Biochemist: The target is a pyrophosphohydrolase from Actinomadura, and the binder is an antibody Fv.

Target sequence: MNPLREHASLRDIQDYVAKLEAERGFEGRPATAQCLKLVEEIGEVCRAVAKLEGQPEDPQGRVNDLGEEAVDSLLMLVAVVNRYDIDLEDAFRRKEERNNRRVWHRPGHVQQSVQQ

Starting design: VH: DVQLQESGPSLVKPSQTLSLTCSVTGDSVTSRRRSWIRKFPGNRLEYMGYVWLRDFVNYNPSLKSRISITRDTSKNQYYLDLNSVTTEDTATYYCANRNVEYWGQGTLVTVSA VL: DIVLTQSPATLSVTPGNSVSLSCRASQSVDTVLHWYQQKSHESPRLLIKAASTLVSGIPSRFSGSGSGTDFTLSINSVETEDFGMYFCQQSWIFPFTFGGGTKLEIK

Structure prediction before any mutation:
Amino acid sequence: MNPLREHASLRDIQDYVAKLEAERGFEGRPATAQCLKLVEEIGEVCRAVAKLEGQPEDPQGRVNDLGEEAVDSLLMLVAVVNRYDIDLEDAFRRKEERNNRRVWHRPGHVQQSVQQ
Amino acid sequence: DVQLQESGPSLVKPSQTLSLTCSVTGDSVTSRRRSWIRKFPGNRLEYMGYVWLRDFVNYNPSLKSRISITRDTSKNQYYLDLNSVTTEDTATYYCANRNVEYWGQGTLVTVSA
Amino acid sequence: DIVLTQSPATLSVTPGNSVSLSCRASQSVDTVLHWYQQKSHESPRLLIKAASTLVSGIPSRFSGSGSGTDFTLSINSVETEDFGMYFCQQSWIFPFTFGGGTKLEIK
Repeated sequence: MNPLREHASLRDIQDYVAKLEAERGFEGRPATAQCLKLVEEIGEVCRAVAKLEGQPEDPQGRVNDLGEEAVDSLLMLVAVVNRYDIDLEDAFRRKEERNNRRVWHRPGHVQQSVQQ
Repeated sequence: DVQLQESGPSLVKPSQTLSLTCSVTGDSVTSRRRSWIRKFPGNRLEYMGYVWLRDFVNYNPSLKSRISITRDTSKNQYYLDLNSVTTEDTATYYCANRNVEYWGQGTLVTVSA
Repeated sequence: DIVLTQSPATLSVTPGNSVSLSCRASQSVDTVLHWYQQKSHESPRLLIKAASTLVSGIPSRFSGSGSGTDFTLSINSVETEDFGMYFCQQSWIFPFTFGGGTKLEIK
């Protein structure tokens, strides 16, 4: 595997994961299998956060790096969306355009709306 | 609807490069992994490879040093180049999505002196 | 490469009868096997994906079953428009491969 380029885009990460899975022979694994692994990795993120927020260290356990667990979760999420040929950058832009049309209500605030 | 249309020469001489174009309408060329598949005389099908979002392509190892699949997003097209062809490369060539839900109509390429 | 062996090579049937087409893989492909129909002078058409999932718009007389190495396409009450070639394809391990086909013809 060539290393991920510096200043990588979402599309660069999707390309990297697609290559990673093809080289490792995982390309044919169903999305449901990768979803189960994703849930496992999210659990590890949560465990790492709990340890950082003051839960006692297990003297026999290892402290997982939150950054490493976050990367594992990202890789699994990308593996899932790649199976459906979802362009994450495009999906992100479309979703955030919809979110930006939401009406926000605060005391004394004028409602803001954006073009559709 | 999504439509895929192959174009290119119908006759190629041995040792030359076979070059085909797939024109995509109704969808972006980058919205799906785009593939080339060929059907030999006698009904044998071969999955040649695919291209998608960036630089990654995946090629059938039987073709590895001879095949190139590329795309041009401004023309909404993708391409097959197969180098050093022989009469064994005579086939009907199809463009398709990676999941192969949509196929082009196919173009017969004959390799003959 | 994973070899897919389809049998029989040719299957003759009277319209209204039911048939089953076999696809056997040289090693497990889990459930990641698909079925295509190709009629004369047409491009292939996806019928069944992932062993048993009927594609939208395909008549319910088509069904698929199997996992691992043994897969079956069934056509309940064959109609005259069903005659043609049928191919199985695996996308479990690259390179993806196709079976040699079964020709379904009128008896």

Where does the antibody sit?

Structural biologist: On a patch of helices and loops that includes target residues Arg11 to Pro30 and Asn82 to Asp87. Binder residues carry a VH or VL label, and numbering runs sequentially along each chain. Every structure and outcome here is predicted, with no input from binding measurements.

Biochemist: Round one combines VH Trp52Met and VL Ile93Leu. How do they change affinity?

Structural biologist: They probably raise it, and both carry forward. VH Trp52 lies against target Gln14, Asn82 and Asp85, whereas methionine only grazes Ala18, Asn82 and Asp85. VL Leu93 reaches target Gly25 and Phe26, where isoleucine has no lasting contact. The antibody also shifts: VH Arg33 loses its salt bridge to target Asp85, while VH Arg54 gains bridges to Asp15 and Asp87. Neither edit can take the credit alone.

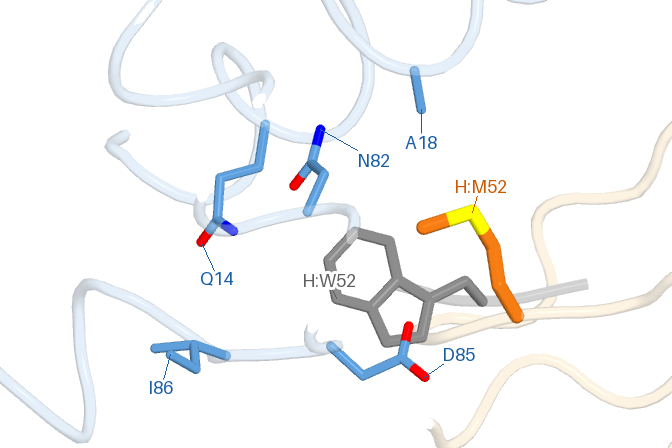
VH Trp52Met, with the old side chain gray, the new one orange, and target Gln14, Ala18, Asn82 and Asp85 blue. Throughout, dashed lines are the polar contacts of just the one model drawn; the discussion ignores those that don't recur across predictions.

Biochemist: Does VH Leu53His weaken the interaction?

Structural biologist: Yes, it is predicted to, so leucine stays. VH Leu53 rests against target Asp87, and with histidine the antibody cannot be placed reliably. A polar ring may suit this spot less well than an aliphatic side chain.

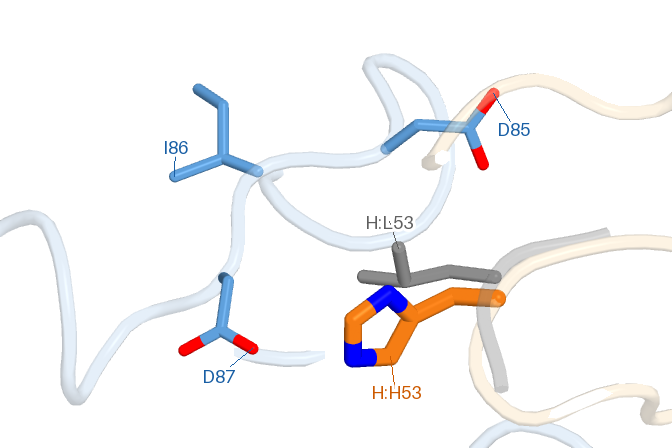
VH Leu53His laid onto the earlier design's pose, beside target Asp85, Ile86 and Asp87.

Biochemist: If the running best acquires VH Tyr50Lys and VL Leu93Ile, which way does binding move?

Structural biologist: Sharply downward, most likely, and neither is kept. VH Tyr50 lies against target Glu27 and hydrogen-bonds to it, while VL Leu93 touches Gly25 and Phe26. Lysine could in principle pair with glutamate, but it lacks the ring, and no dependable pose emerges. The simultaneous return to VL Ile93 leaves the cause unresolved.

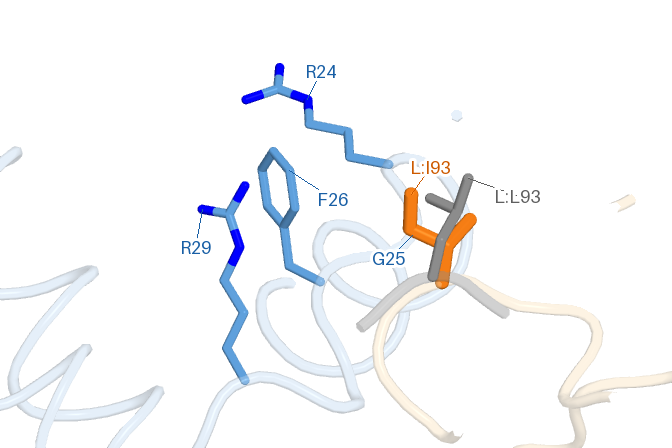
VL Leu93Ile near target Arg24, Gly25, Phe26 and Arg29.

Biochemist: How does VL Phe94Val change affinity?

Structural biologist: It probably lowers it greatly, so phenylalanine remains. VL Phe94 covers target Gly25 and Glu27, and its backbone hydrogen-bonds to that of Gly25. The variant's placement is uncertain, but a short, branched valine plausibly covers too little of this loop.

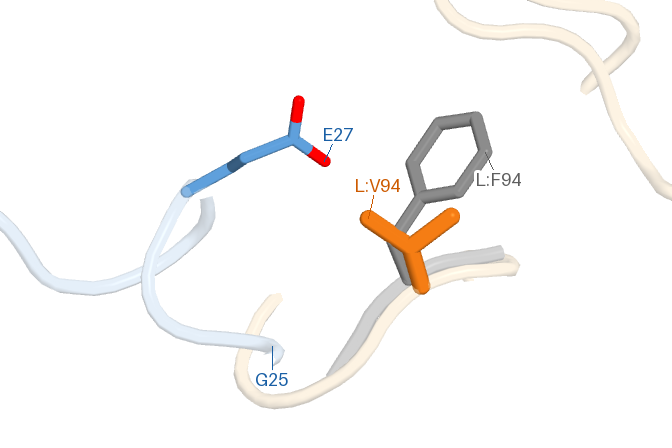
VL Phe94Val beside target Gly25 and Glu27.

Biochemist: Does VH Arg54His weaken the interaction?

Structural biologist: No, the predicted interaction tightens considerably, giving a new running best. VH Arg54 forms salt bridges with target Asp15 and Asp87, but brings its positive charge close to Arg11. Histidine hydrogen-bonds to both aspartates and nestles against Arg11 and Asp15. Being mostly neutral, it may satisfy the acids without repelling the arginine. Nearby, VH Met52 settles against target Asn82, and the VH Leu53 backbone gains a hydrogen bond to Asp85.

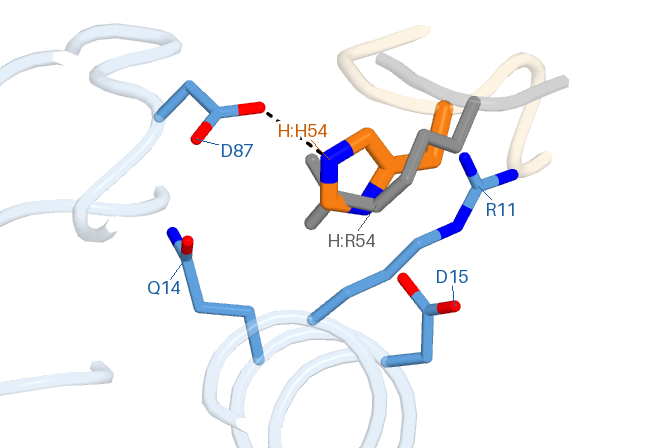
VH Arg54His among target Arg11, Gln14, Asp15 and Asp87.

Biochemist: Suppose the running best takes VL Phe96Tyr. Where does binding go?

Structural biologist: Far downward in the prediction, so the edit is dropped. VL Phe96 sits against target Glu27 and Gly28. Tyrosine adds only a hydroxyl, yet leaves no convincing arrangement of the complex. Perhaps that group finds neither room nor a hydrogen-bond partner.

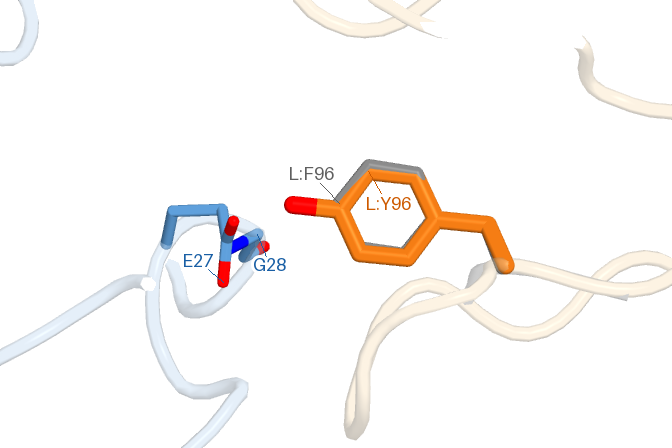
VL Phe96Tyr laid onto the earlier design's pose, beside target Glu27 and Gly28.

Biochemist: Do VH Ser31Ile and VH Leu53Met together weaken the interaction?

Structural biologist: Yes, a large loss is expected, and both are discarded. VH Ser31 only brushes target Asp85, while VH Leu53 lies across Asp85 and Asp87. Added bulk at the first position or a more flexible chain at the second could be responsible, but this round gives no trustworthy pose and cannot separate them.

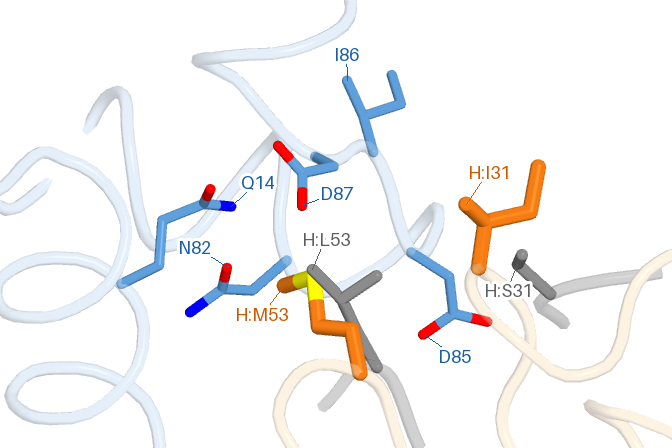
VH Ser31Ile and VH Leu53Met with target Asn82, Asp85, Ile86 and Asp87.

Biochemist: How do VH Phe56Tyr and VL Ser91Ala change affinity?

Structural biologist: They probably lower it substantially, so the running best stands. VH Phe56 rests on target Ala18, Lys19 and Ala22, and VL Ser91 hydrogen-bonds to the backbone of target Gly28. The pair adds a hydroxyl at a largely nonpolar contact and removes one from a polar contact. Either might hurt, and the new contacts are unresolved.

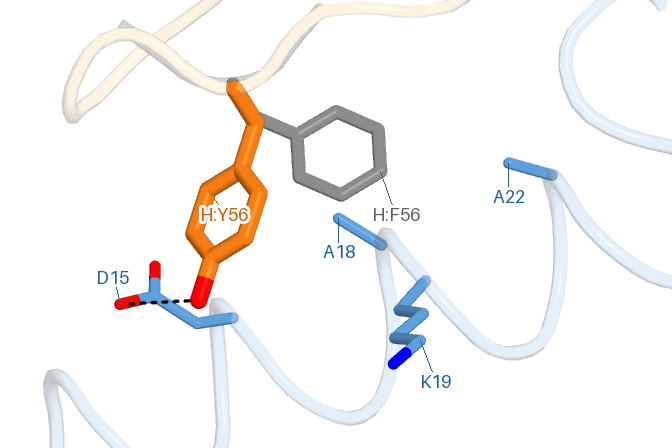
VH Phe56Tyr near target Asp15, Ala18, Lys19 and Ala22.

Biochemist: Does VH Phe56Asp, on its own, weaken the interaction?

Structural biologist: Yes, severely in the prediction, and it is set aside. The antibody no longer finds a well-defined position. Aspartate presumably cannot replace the ring's cover of target Ala18 and Ala22, and its charge may be unwelcome near Asp15, even with Lys19 close by.

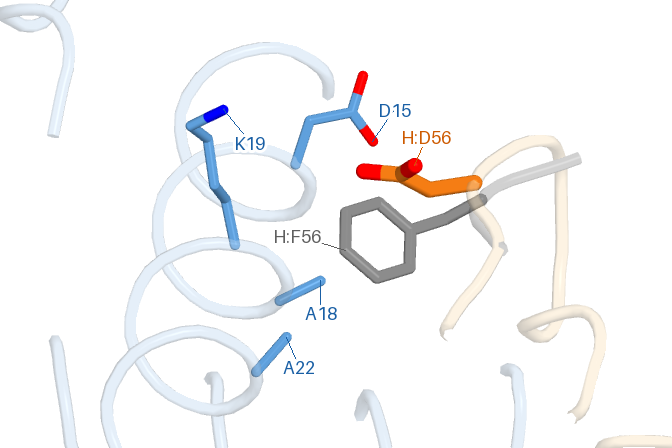
VH Phe56Asp laid onto the earlier design's pose, near target Asp15, Ala18, Lys19 and Ala22.

Biochemist: With VL Trp92Val, which direction would binding move?

Structural biologist: Steeply downward, most likely, so tryptophan stays. VL Trp92 leans on target Arg29 and hydrogen-bonds to it through its own backbone. A broad aromatic face suits arginine, and valine offers none. That is an inference, since the variant has no reliable pose.

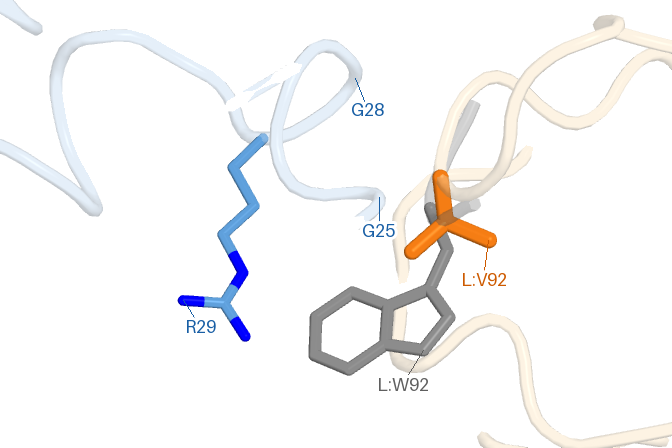
VL Trp92Val beside target Gly25, Gly28 and Arg29.

Biochemist: What does VH His54Glu do to affinity?

Structural biologist: It probably lowers it a great deal, and histidine is retained. Glutamate might attract target Arg11, but it would also face Asp15 and Asp87, the histidine's hydrogen-bond partners. Its actual placement is unclear. With arginine also faring worse than histidine, this mixed-charge patch seems to prefer a neutral hydrogen-bonding group.

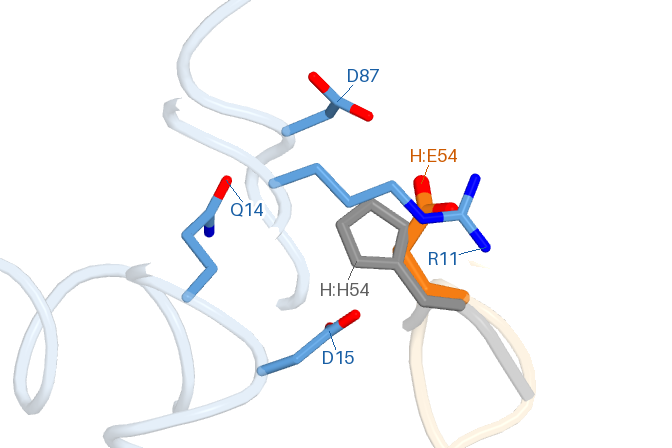
VH His54Glu laid onto the earlier design's pose, among target Arg11, Gln14, Asp15 and Asp87.

Biochemist: Does VH Leu53Ala weaken the interaction?

Structural biologist: Yes, the computed loss is large, so leucine remains. Alanine could still offer the backbone hydrogen bond to target Asp85, yet the complex has no clear geometry. This suggests that the leucine side chain's contact with Asp85 and Asp87 matters in itself.

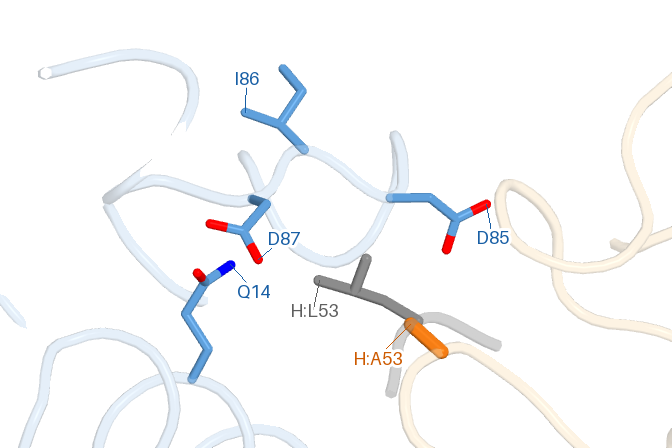
VH Leu53Ala near target Gln14, Asp85, Ile86 and Asp87.

Biochemist: If the running best acquires VH Arg98Phe, where does binding move?

Structural biologist: Upward, most likely, and the edit carries forward. VH Arg98 lies against target Arg83 and hydrogen-bonds to its backbone, while phenylalanine instead meets Glu27 and Gly28. Separating like charges and covering that loop may both help. Elsewhere, framework residue VH Arg71 gains a salt bridge to target Asp85, VH Leu53 reaches Ile86, and VH Arg33 contacts Arg83. The hydrogen bonds from VH Arg33 to target Asp85 and from VL Ser91 to Gly28 are lost.

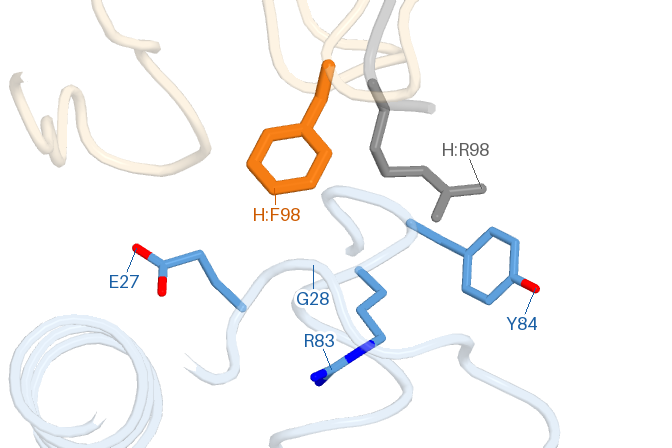
VH Arg98Phe with target Glu27, Gly28, Arg83 and Tyr84.

Biochemist: Does VH Leu53Ile weaken the interaction?

Structural biologist: No, the predicted interaction is essentially unaffected, and the running best keeps leucine. Isoleucine still touches target Asp85 and Asp87, but lacks the Ile86 contact and the backbone hydrogen bond. VH Arg33 trades a hydrogen bond to target Glu27 for a salt bridge to Asp85, and VH His54 exchanges its Asp15 contacts for one with Gln14. These changes may roughly cancel.

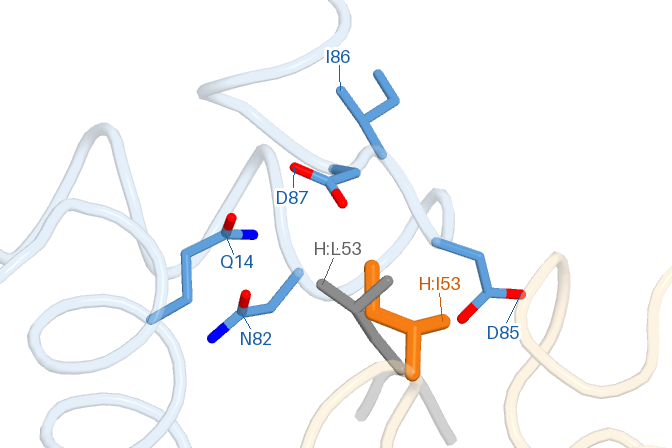
VH Leu53Ile near target Gln14, Asp85, Ile86 and Asp87.

Biochemist: Which way would binding move with VL Asp30Ser?

Structural biologist: A long way down, by prediction, so aspartate stays. Neither residue makes a persistent contact with the target. VL Phe96 loses its contact with target Glu27, but the contacts do not explain so large a drop.

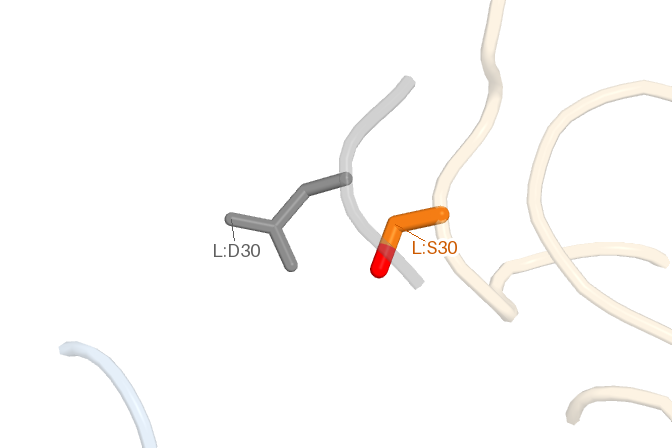
VL Asp30Ser, with no target residue close enough to be drawn.

Biochemist: Which design is best overall?

Structural biologist: The one carrying VH Trp52Met, VH Arg54His, VH Arg98Phe and VL Ile93Leu. It is predicted to bind far better than the start, with moderate confidence in its interface.

Final design: VH: DVQLQESGPSLVKPSQTLSLTCSVTGDSVTSRRRSWIRKFPGNRLEYMGYVMLHDFVNYNPSLKSRISITRDTSKNQYYLDLNSVTTEDTATYYCANFNVEYWGQGTLVTVSA VL: DIVLTQSPATLSVTPGNSVSLSCRASQSVDTVLHWYQQKSHESPRLLIKAASTLVSGIPSRFSGSGSGTDFTLSINSVETEDFGMYFCQQSWLFPFTFGGGTKLEIK

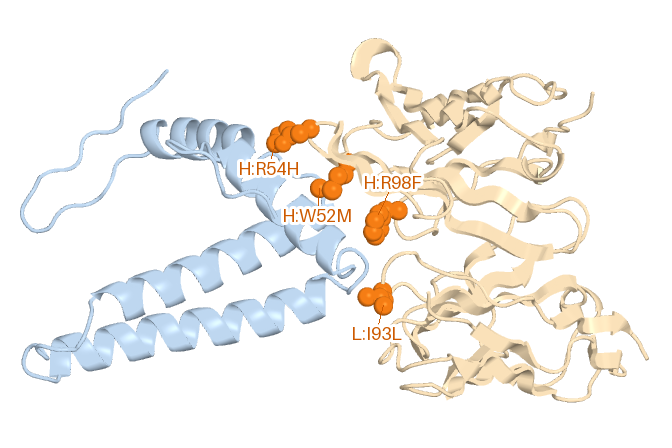
The whole final complex, with the target pale blue, the binder pale orange, and side chains that differ from the start as orange spheres.

Biochemist: So what does this target want from a binder?

Structural biologist: The predictions favor aromatic rings around the target loop from Gly25 to Arg29, supplied by VL Trp92, VL Phe94, VL Phe96 and VH Phe98, with VH Tyr50 and VH Asn58 hydrogen-bonding to target Glu27. They favor another ring, VH Phe56, over the target helix at Ala18 and Ala22.

Between target Arg11, Asp15 and Asp87, they prefer VH His54 to either charged residue tried. Beside it, VH position 53 suits leucine or isoleucine lying along target Asp85 to Asp87. VH Met52 and VL Leu93 are supported only as a pair.

They argue against replacing the contact rings with small side chains, adding a hydroxyl to VL Phe96, or putting alanine or histidine at VH position 53. Arginine fares worse than its replacement at VH positions 54 and 98, where it meets a target arginine. They also favor keeping VL Asp30, although it has no steady contact with the target.